Target, a phosphopantetheine-binding protein from unclassified Thiocapsa: MFDDIEETLRDIISKSLKVDKDLIQKDSSLEDWGGDSLDFIETLFAIETQFDIGLPDVGGGRDLNFEKLANMVREQVAKRS
Starting binder, a nanobody: QVQLVESGGGVVQAGGSLRLSCAASGSTDGIIIRAWYRQAPGNVRRLVAAINARTGRTNYEDSVRGRFTISRDNAENTVSLQMNSLKPEDTAIYYCNVRKRLPTGDGTVDSWGQGTQVTVSS

Folding the sequences together gives this model.
């Protein structure tokens, strides 16, 4: 089975951006999924709430793909105690 | 419907500071995000900073990170943008934004202020 963090992230992204989870590939980005800057920020806030973490600021998300986002989330989850 | 009133814009020398404020009134239930956008001449309106209305978490555009601070005062229904170390590139009309979740949970609606001019002279 896939990593629980990644599956939860795909669920959040899919709900927030109304995109099919099958389109959320490792090298795809929020722009590929059809979100604008505020949709991206709303999605980040949802992720932070779900995992009880603080993500680094990433601006409008222009350089961020799913793999990078998942790595950021794993890193912050590992730090929380 | 949310009504938004911005204040605090003006003309300032490079390296200076300004503090923008945005008061929200009307139907303020369901606000999930408060944000500042800006629009420079000949460009599209772009997000500058956002704050989660419930948690207070923030996000900044790269070019303003470390210089601008978004903050909220829930008791006053006000969001502010403290702008330090201003550069001529920051010259723009700054717009306050509020995003609400619709009561059904099936979408959002944005409300906008009229904008306030910030001019940074070199």
């Amino acid at each position: 089975m896939f990593d629980d963090i990644e599956e939860t992230l795909r669920d959040i992204i899919s709900k927030s951006l109304k995109v099919d989870k099958d389109l959320i590939q490792k090298d795809s980005s929020l722009e590929d999924w059809g979100g604008d800057s505020l949709d991206f920020i709303e999605t980040l806030f949802a992720i932070e709430t779900q995992f009880d973490i603080g993500l680094p600021d990433v601006g409008g998300g222009r350089d961020l793909n799913f793999e990078k986002l998942a790595n950021m989330v794993r890193e912050q989850v590992a730090k929380r105690s | 419907q949310v009504q938004l009133v911005e204040s605090g814009g003006g003309v300032v020398q490079a390296g200076g500071s300004l503090r923008l404020s945005c008061a929200a009134s009307g139907s303020t239930d369901g606000i999930i995000i408060r944000a500042w956008y800006r629009q420079a001449p000949g460009n599209v309106r772009r997000l500058v900073a956002a704050i989660n209305a419930r948690t207070g978490r923030t996000n900044y555009e790269d070019s303003v990170r470390g210089r601008f601070t978004i903050s909220r005062d829930n008791a006053e229904n006000t969001v502010s943008l403290q702008m330090n170390s201003l550069k001529p590139e920051d010259t723009a009309i700054y717009y306050c934004n509020v995003r609400k979740r619709l009561p059904t949970g099936d979408g959002t609606v944005d409300s906008w202020g009229q904008g306030t001019q910030v001019t940074v002279s070199s």

Proteins of this family carry their cargo on a phosphopantetheine arm attached to a conserved serine. The sequence shown may be one domain of a longer protein. Residues are numbered sequentially along each chain, so nanobody positions may differ from standard antibody schemes. All structures here are models, and each binding effect is a prediction scored from a modelled interface, not a laboratory measurement.

The site on the target combines a helical stretch, I41 to T49, with loops at L38 and D39 and from I53 to R62. It has a greasy side (L38, I41, L44, F45, I53, L55) and an acidic one (D39, E42, E48, D57), with R62 as a basic exception. In the starting model, binder I33 lies against target L38, E42 and F45. Binder R57 pairs with target E48, R65 with D57, and R99 with D39 and E42, while R101 also reaches E42. Binder L47 and N59 both rest on target I41. Each variant below is compared with the best design so far.

## I32L

I32, in CDR1 of the binder, only grazes target E42. The substitution exchanges one greasy side chain for another of the same size. I32L within the binding region is predicted to have a neutral influence on binding to the target, so the starting design remains the best design so far. L32 makes the same slight contact with E42, in keeping with so conservative a change.

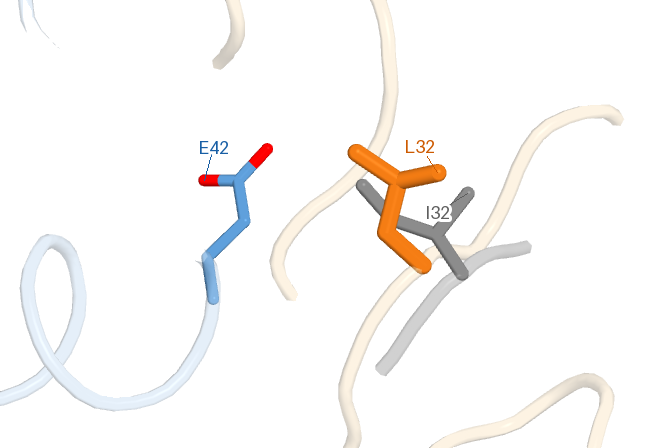
Close-up of I32L, with the old side chain in gray, the new one in orange and target residue E42 in blue. Dashes in these pictures mark polar contacts in a single prediction; a bond that most other predictions lack is treated as absent in the text.

## R99I

R99, in CDR3, rests on target L38 and forms salt bridges with target D39 and E42. Isoleucine is greasy and uncharged. Where R99I is made, this binder's predicted affinity slips, and the substitution is not kept. The model gives I99 no reliable placement. A likely reason is that isoleucine cannot answer the two acids.

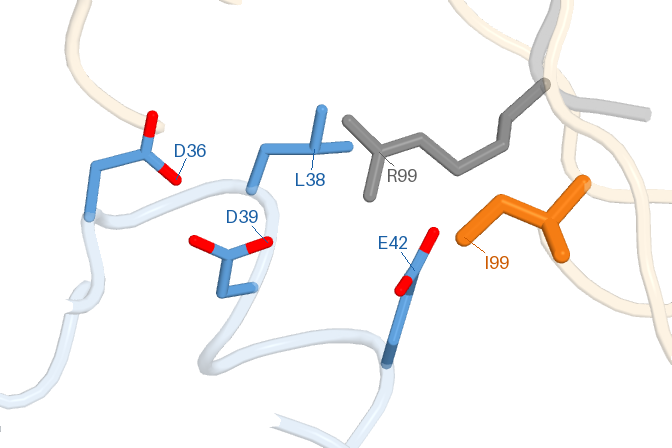
Close-up of R99I with target residues D36, L38, D39 and E42.

## R99W

The same arginine, with its contacts to target L38, D39 and E42, is now replaced by a large aromatic residue. Per the prediction, R99W appears to compromise binding, and the best design so far is unchanged. W99 has no dependable position in the model. Tryptophan offers bulk and aromaticity but no positive charge, which may be what the acidic patch lacks here.

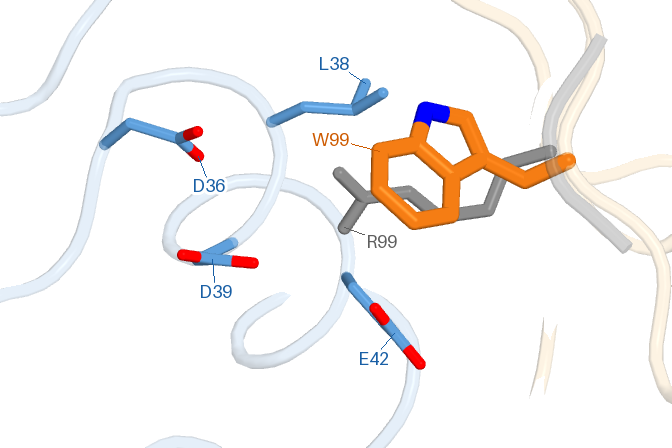
Close-up of R99W, laid onto the earlier design's pose, with target residues D36, L38, D39 and E42.

## A50M

A50, in CDR2, is a small residue that lightly touches target I41 and F45. Methionine is also nonpolar but much longer. A50M within the binding region is predicted to disfavor binding to the target, and it is set aside. The pose of M50 is uncertain, so the contacts explain little; the added length may be hard to fit between the two chains.

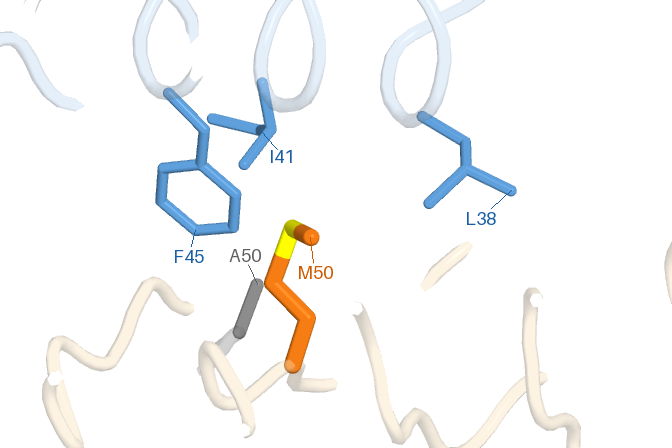
Close-up of A50M with target residues L38, I41 and F45.

## R54E

R54, also in CDR2, makes only a glancing contact with target T49. Glutamate reverses its charge. Where R54E is made, this binder's predicted affinity climbs, and the variant becomes the best design so far, carried forward from here. E54 holds no lasting contact with the target, so the modelled interface does not explain the gain.

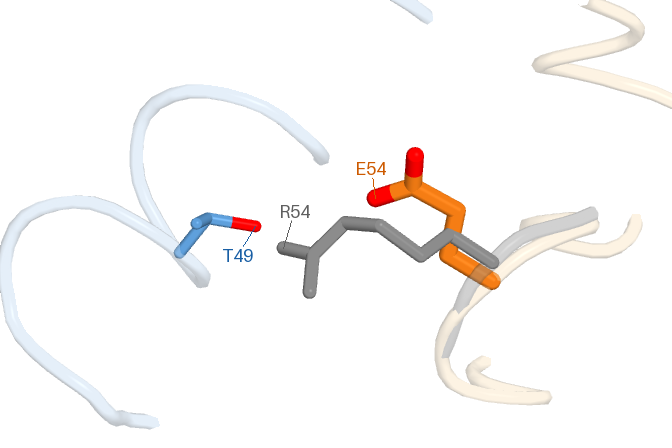
Close-up of R54E with target residue T49.

## D106S

D106, in CDR3, sits at the edge of the interface and lightly touches target K18. Serine is smaller and uncharged. Per the prediction, D106S appears to be neutral, and the best design so far stays as it was. The backbone of S106 now hydrogen-bonds to K18. That bond may offset the loss of a negative charge near a lysine.

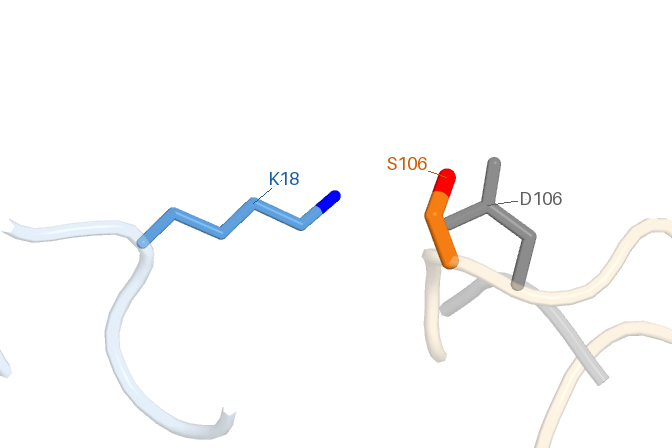
Close-up of D106S with target residue K18.

## N97W

N97, at the start of CDR3, has a slight contact with target L38. Tryptophan is far larger and mostly greasy. N97W within the binding region is predicted to disfavor binding to the target, so asparagine remains. W97 is not placed with confidence. Its bulk may be too much for this position, even with a greasy target residue close by.

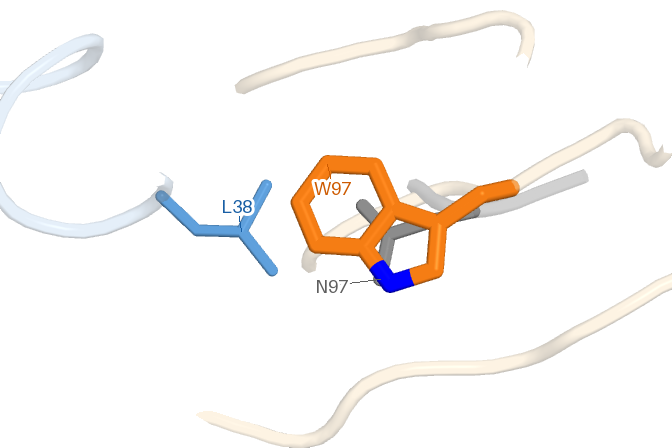
Close-up of N97W with target residue L38.

## T58Y

T58, in CDR2, brushes target D57. Tyrosine adds an aromatic ring and keeps a hydroxyl. Where T58Y is made, this binder's predicted affinity is preserved, and the best design so far does not change. Y58 leans lightly towards target F45 instead, and binder L47 gains a contact with target L38. These shifts are small, which fits the flat outcome.

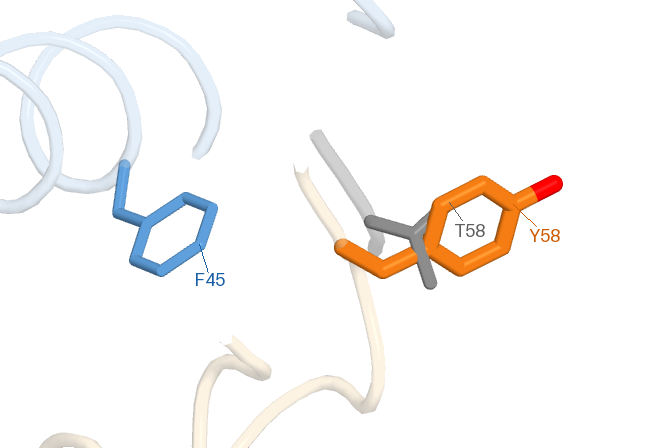
Close-up of T58Y with target residue F45.

## R99E

R99 still rests on target L38 and pairs with D39 and E42. Glutamate turns its positive charge negative. Per the prediction, R99E appears to compromise binding, and arginine stays. E99 now sits near target E42, acid beside acid. Binder I33 moves its contact from L38 to I41, and Y37 and N59 gain contacts, but these do not appear to compensate for the likely repulsion.

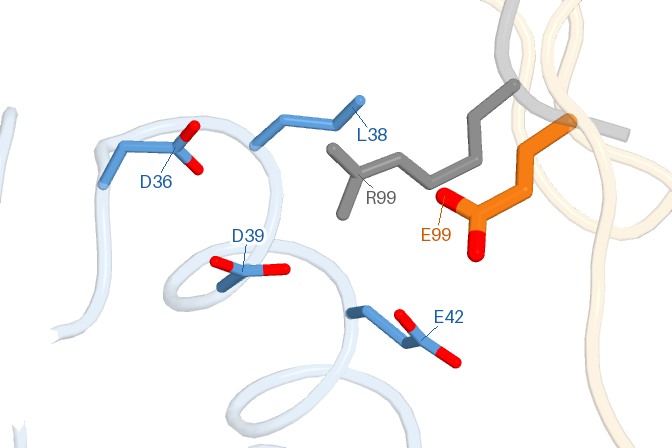
Close-up of R99E with target residues D36, L38, D39 and E42.

## T108S

T108, in CDR3, only just meets target E42. Serine keeps the hydroxyl and drops a methyl group. T108S within the binding region is predicted to have a neutral influence on binding to the target, and it is not carried forward. S108 keeps the same faint contact, as might be expected from such a small change.

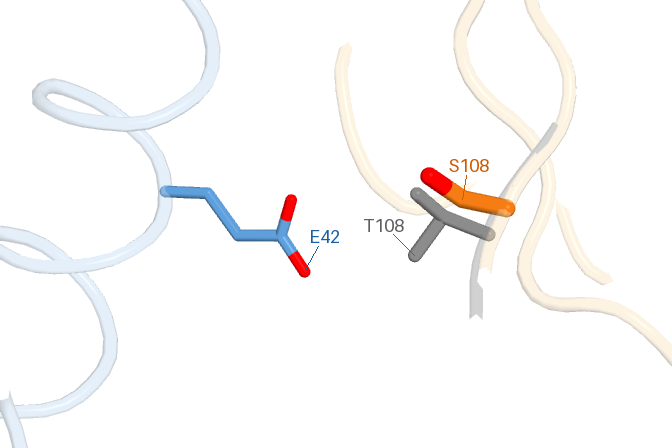
Close-up of T108S with target residue E42.

## I32E

In the best design so far, I32 lies more firmly against target E42. Glutamate puts a negative charge there. Where I32E is made, this binder's predicted affinity slips, and isoleucine is retained. E32 faces a like charge on E42, the probable cause. The salt bridge from binder R101 to E42 also disappears, as does a contact between binder N59 and target G59.

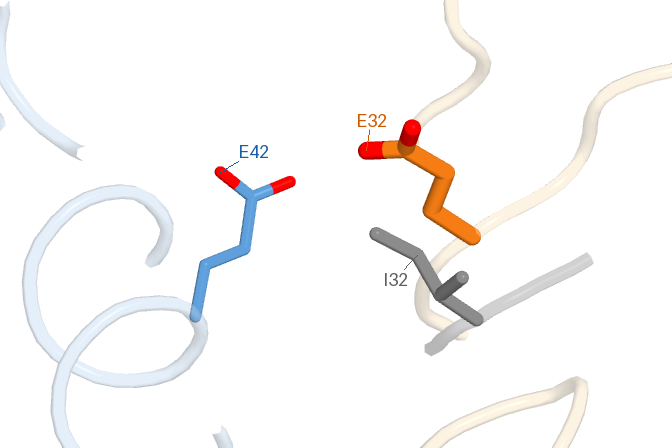
Close-up of I32E with target residue E42.

## R57L

R57, in CDR2, lies along target E48 and forms a salt bridge with it. Leucine is greasy and uncharged. Per the prediction, R57L appears to compromise binding, and the best design so far keeps its arginine. L57 still touches E48 but cannot pair with its charge, which likely matters. Binder N59 also loses its contacts with target G59.

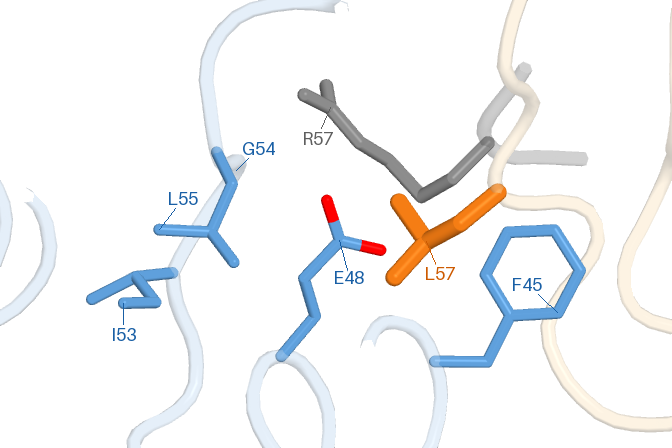
Close-up of R57L with target residues F45, E48, I53, G54 and L55.

## R57F

The same arginine, paired with target E48, is now replaced by an aromatic residue. R57F within the binding region is predicted to disfavor binding to the target, and it is not adopted. F57 touches more of the target than arginine did, reaching F45, E48, I53 and G54. The wider greasy contact apparently does not make up for the lost salt bridge.

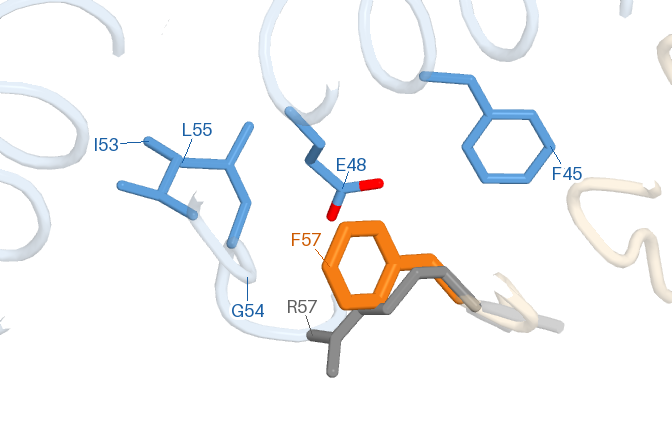
Close-up of R57F with target residues F45, E48, I53, G54 and L55.

## I33W

I33, in CDR1, nestles against target L38, E42 and F45. Tryptophan is still greasy but much bulkier. Where I33W is made, this binder's predicted affinity slips, and isoleucine stays in place. The model cannot position W33 with confidence. The space that holds isoleucine may be too tight for so large a ring system.

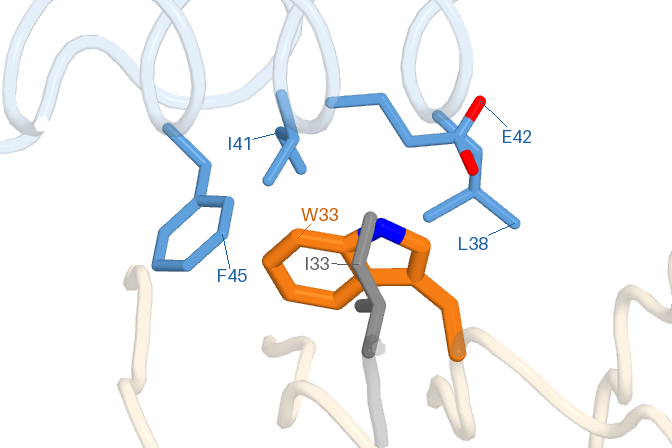
Close-up of I33W with target residues L38, I41, E42 and F45.

## I32Y

I32 again lies against target E42, with no polar group to offer it. Tyrosine brings an aromatic ring and a hydroxyl. Per the prediction, I32Y appears to boost binding, and this variant, which also contains R54E, becomes the best design so far. Y32 keeps the contact with E42 and adds a hydrogen bond, a plausible source of the gain. It comes even though binder I33 loses L38 and R101 loses its salt bridge with E42.

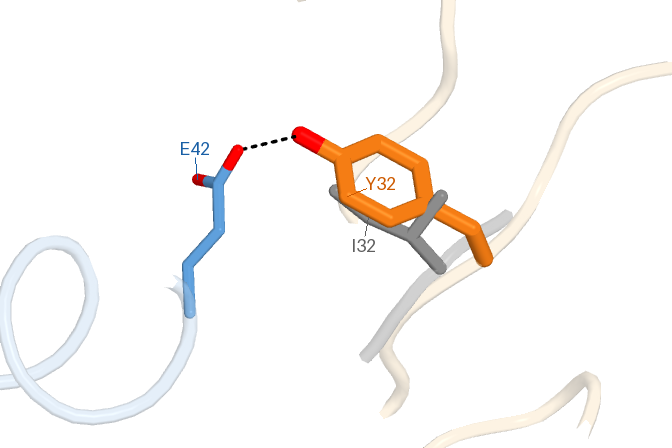
Close-up of I32Y with target residue E42.

## N59H

N59, in CDR2, touches target I41 and hydrogen-bonds to target D57. Histidine is larger and still polar. N59H within the binding region is predicted to have a neutral influence on binding to the target, so the best design so far stands. H59 reaches I41, F45, L55 and D57, with hydrogen bonds to E48 and D57. Why these extra contacts bring no predicted gain is unclear from the model.

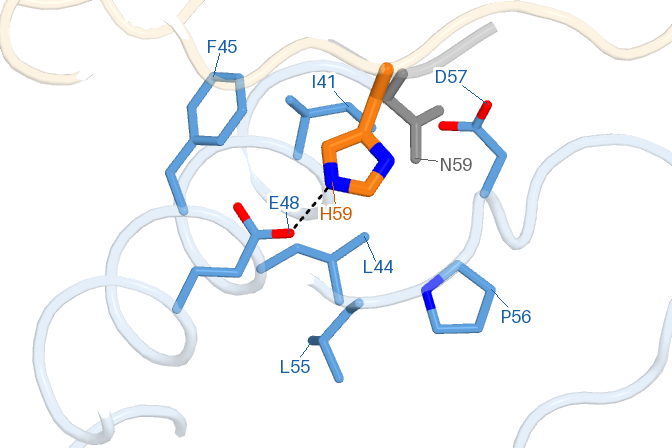
Close-up of N59H with target residues I41, L44, F45, E48, L55, P56 and D57.

## I33V

I33 now lies against target E42 and F45. Valine is the same kind of side chain, one carbon shorter. Where I33V is made, this binder's predicted affinity slips, and isoleucine is kept. V33 touches L38 and F45 but no longer E42, although binder R99 gains a contact there. The shorter side chain may simply fill the space less well.

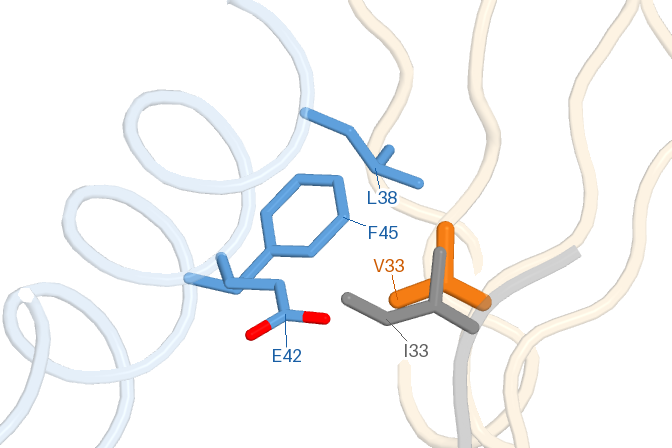
Close-up of I33V with target residues L38, E42 and F45.

## N59E

N59 still touches target I41 and hydrogen-bonds to D57. Glutamate adds a negative charge. Per the prediction, N59E appears to compromise binding, and asparagine remains. E59 reaches I41 and F45 but comes close to target E48, another acid, and repulsion is the likely problem. Nearby, binder R57 loses G54, while Y60 and R65 lose contacts with D57.

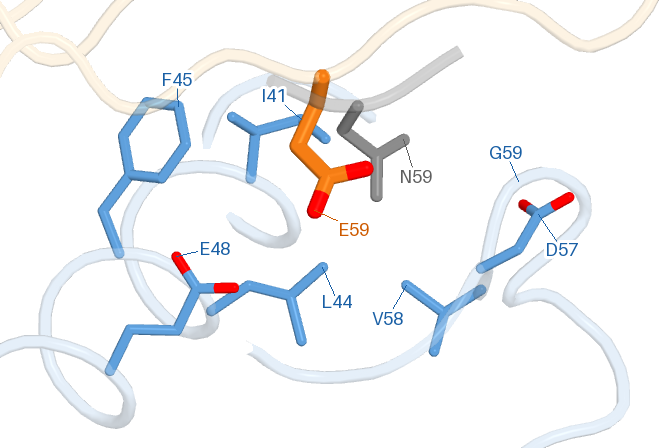
Close-up of N59E with target residues I41, L44, F45, E48, D57, V58 and G59.

## R99K

R99 contacts target L38 and pairs with D39 and E42. Lysine keeps the positive charge on a different side chain. R99K within the binding region is predicted to favor binding to the target, and the variant becomes the best design so far. K99 itself only skims I41 and E42, so its own contacts do not account for the gain. Binder Y37 newly contacts and hydrogen-bonds to D39, and L47 reaches G59, which may help.

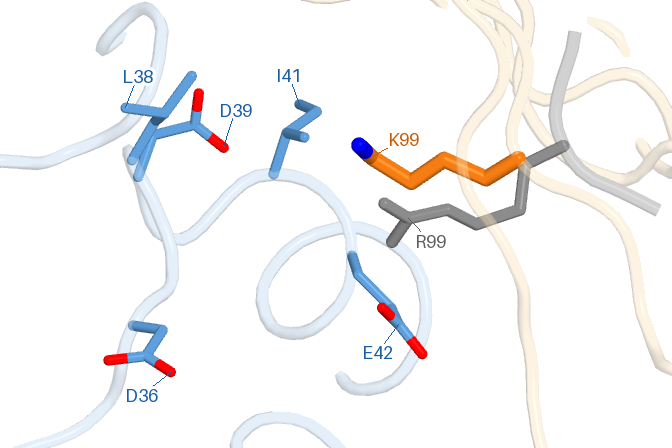
Close-up of R99K with target residues D36, L38, D39, I41 and E42.

## The overall best design

The overall best design combines R54E, I32Y and R99K. It is predicted to bind far better than the starting design, though its modelled interface earns only moderate confidence.

Final binder: QVQLVESGGGVVQAGGSLRLSCAASGSTDGIYIRAWYRQAPGNVRRLVAAINAETGRTNYEDSVRGRFTISRDNAENTVSLQMNSLKPEDTAIYYCNVKKRLPTGDGTVDSWGQGTQVTVSS

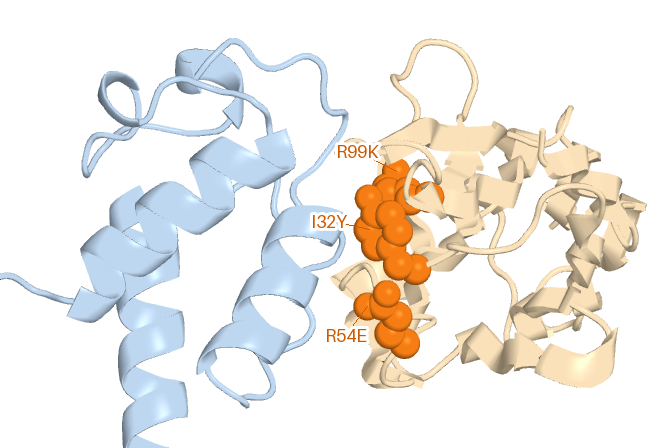
The whole final complex, with the target in pale blue, the binder in pale orange and the side chains that differ from the start as orange spheres.

## What this target wants from a binder

The predictions favor a binder that answers the target's acids with positive charge or hydrogen bonds and fits its greasy side closely. At position 57, they favor arginine, which pairs with target E48; neither greasy replacement matches it. At position 99, they favor a positive charge near D39 and E42, with lysine ahead of arginine, while isoleucine, tryptophan and glutamate all fare worse. Lysine's advantage is not explained by its own contacts.

At position 32, beside E42, tyrosine is favored, leucine merely equals isoleucine, and glutamate is disfavored. Position 33 favors isoleucine over both the shorter valine and the bulkier tryptophan. Position 59 accepts asparagine or histidine, but not glutamate near E48. Small or modest side chains are favored at positions 50 and 97, where the one larger residue tried at each does worse.

The main thing to avoid is a negative charge facing E42 or E48. That caution is local: R54E is predicted to help, away from any steady target contact and for reasons the model does not show. Positions 58, 106 and 108 tolerate the single change tried at each. Binder Y37, L47, Y60 and R65 also contact the target in the final model, but none was varied, so their importance remains untested.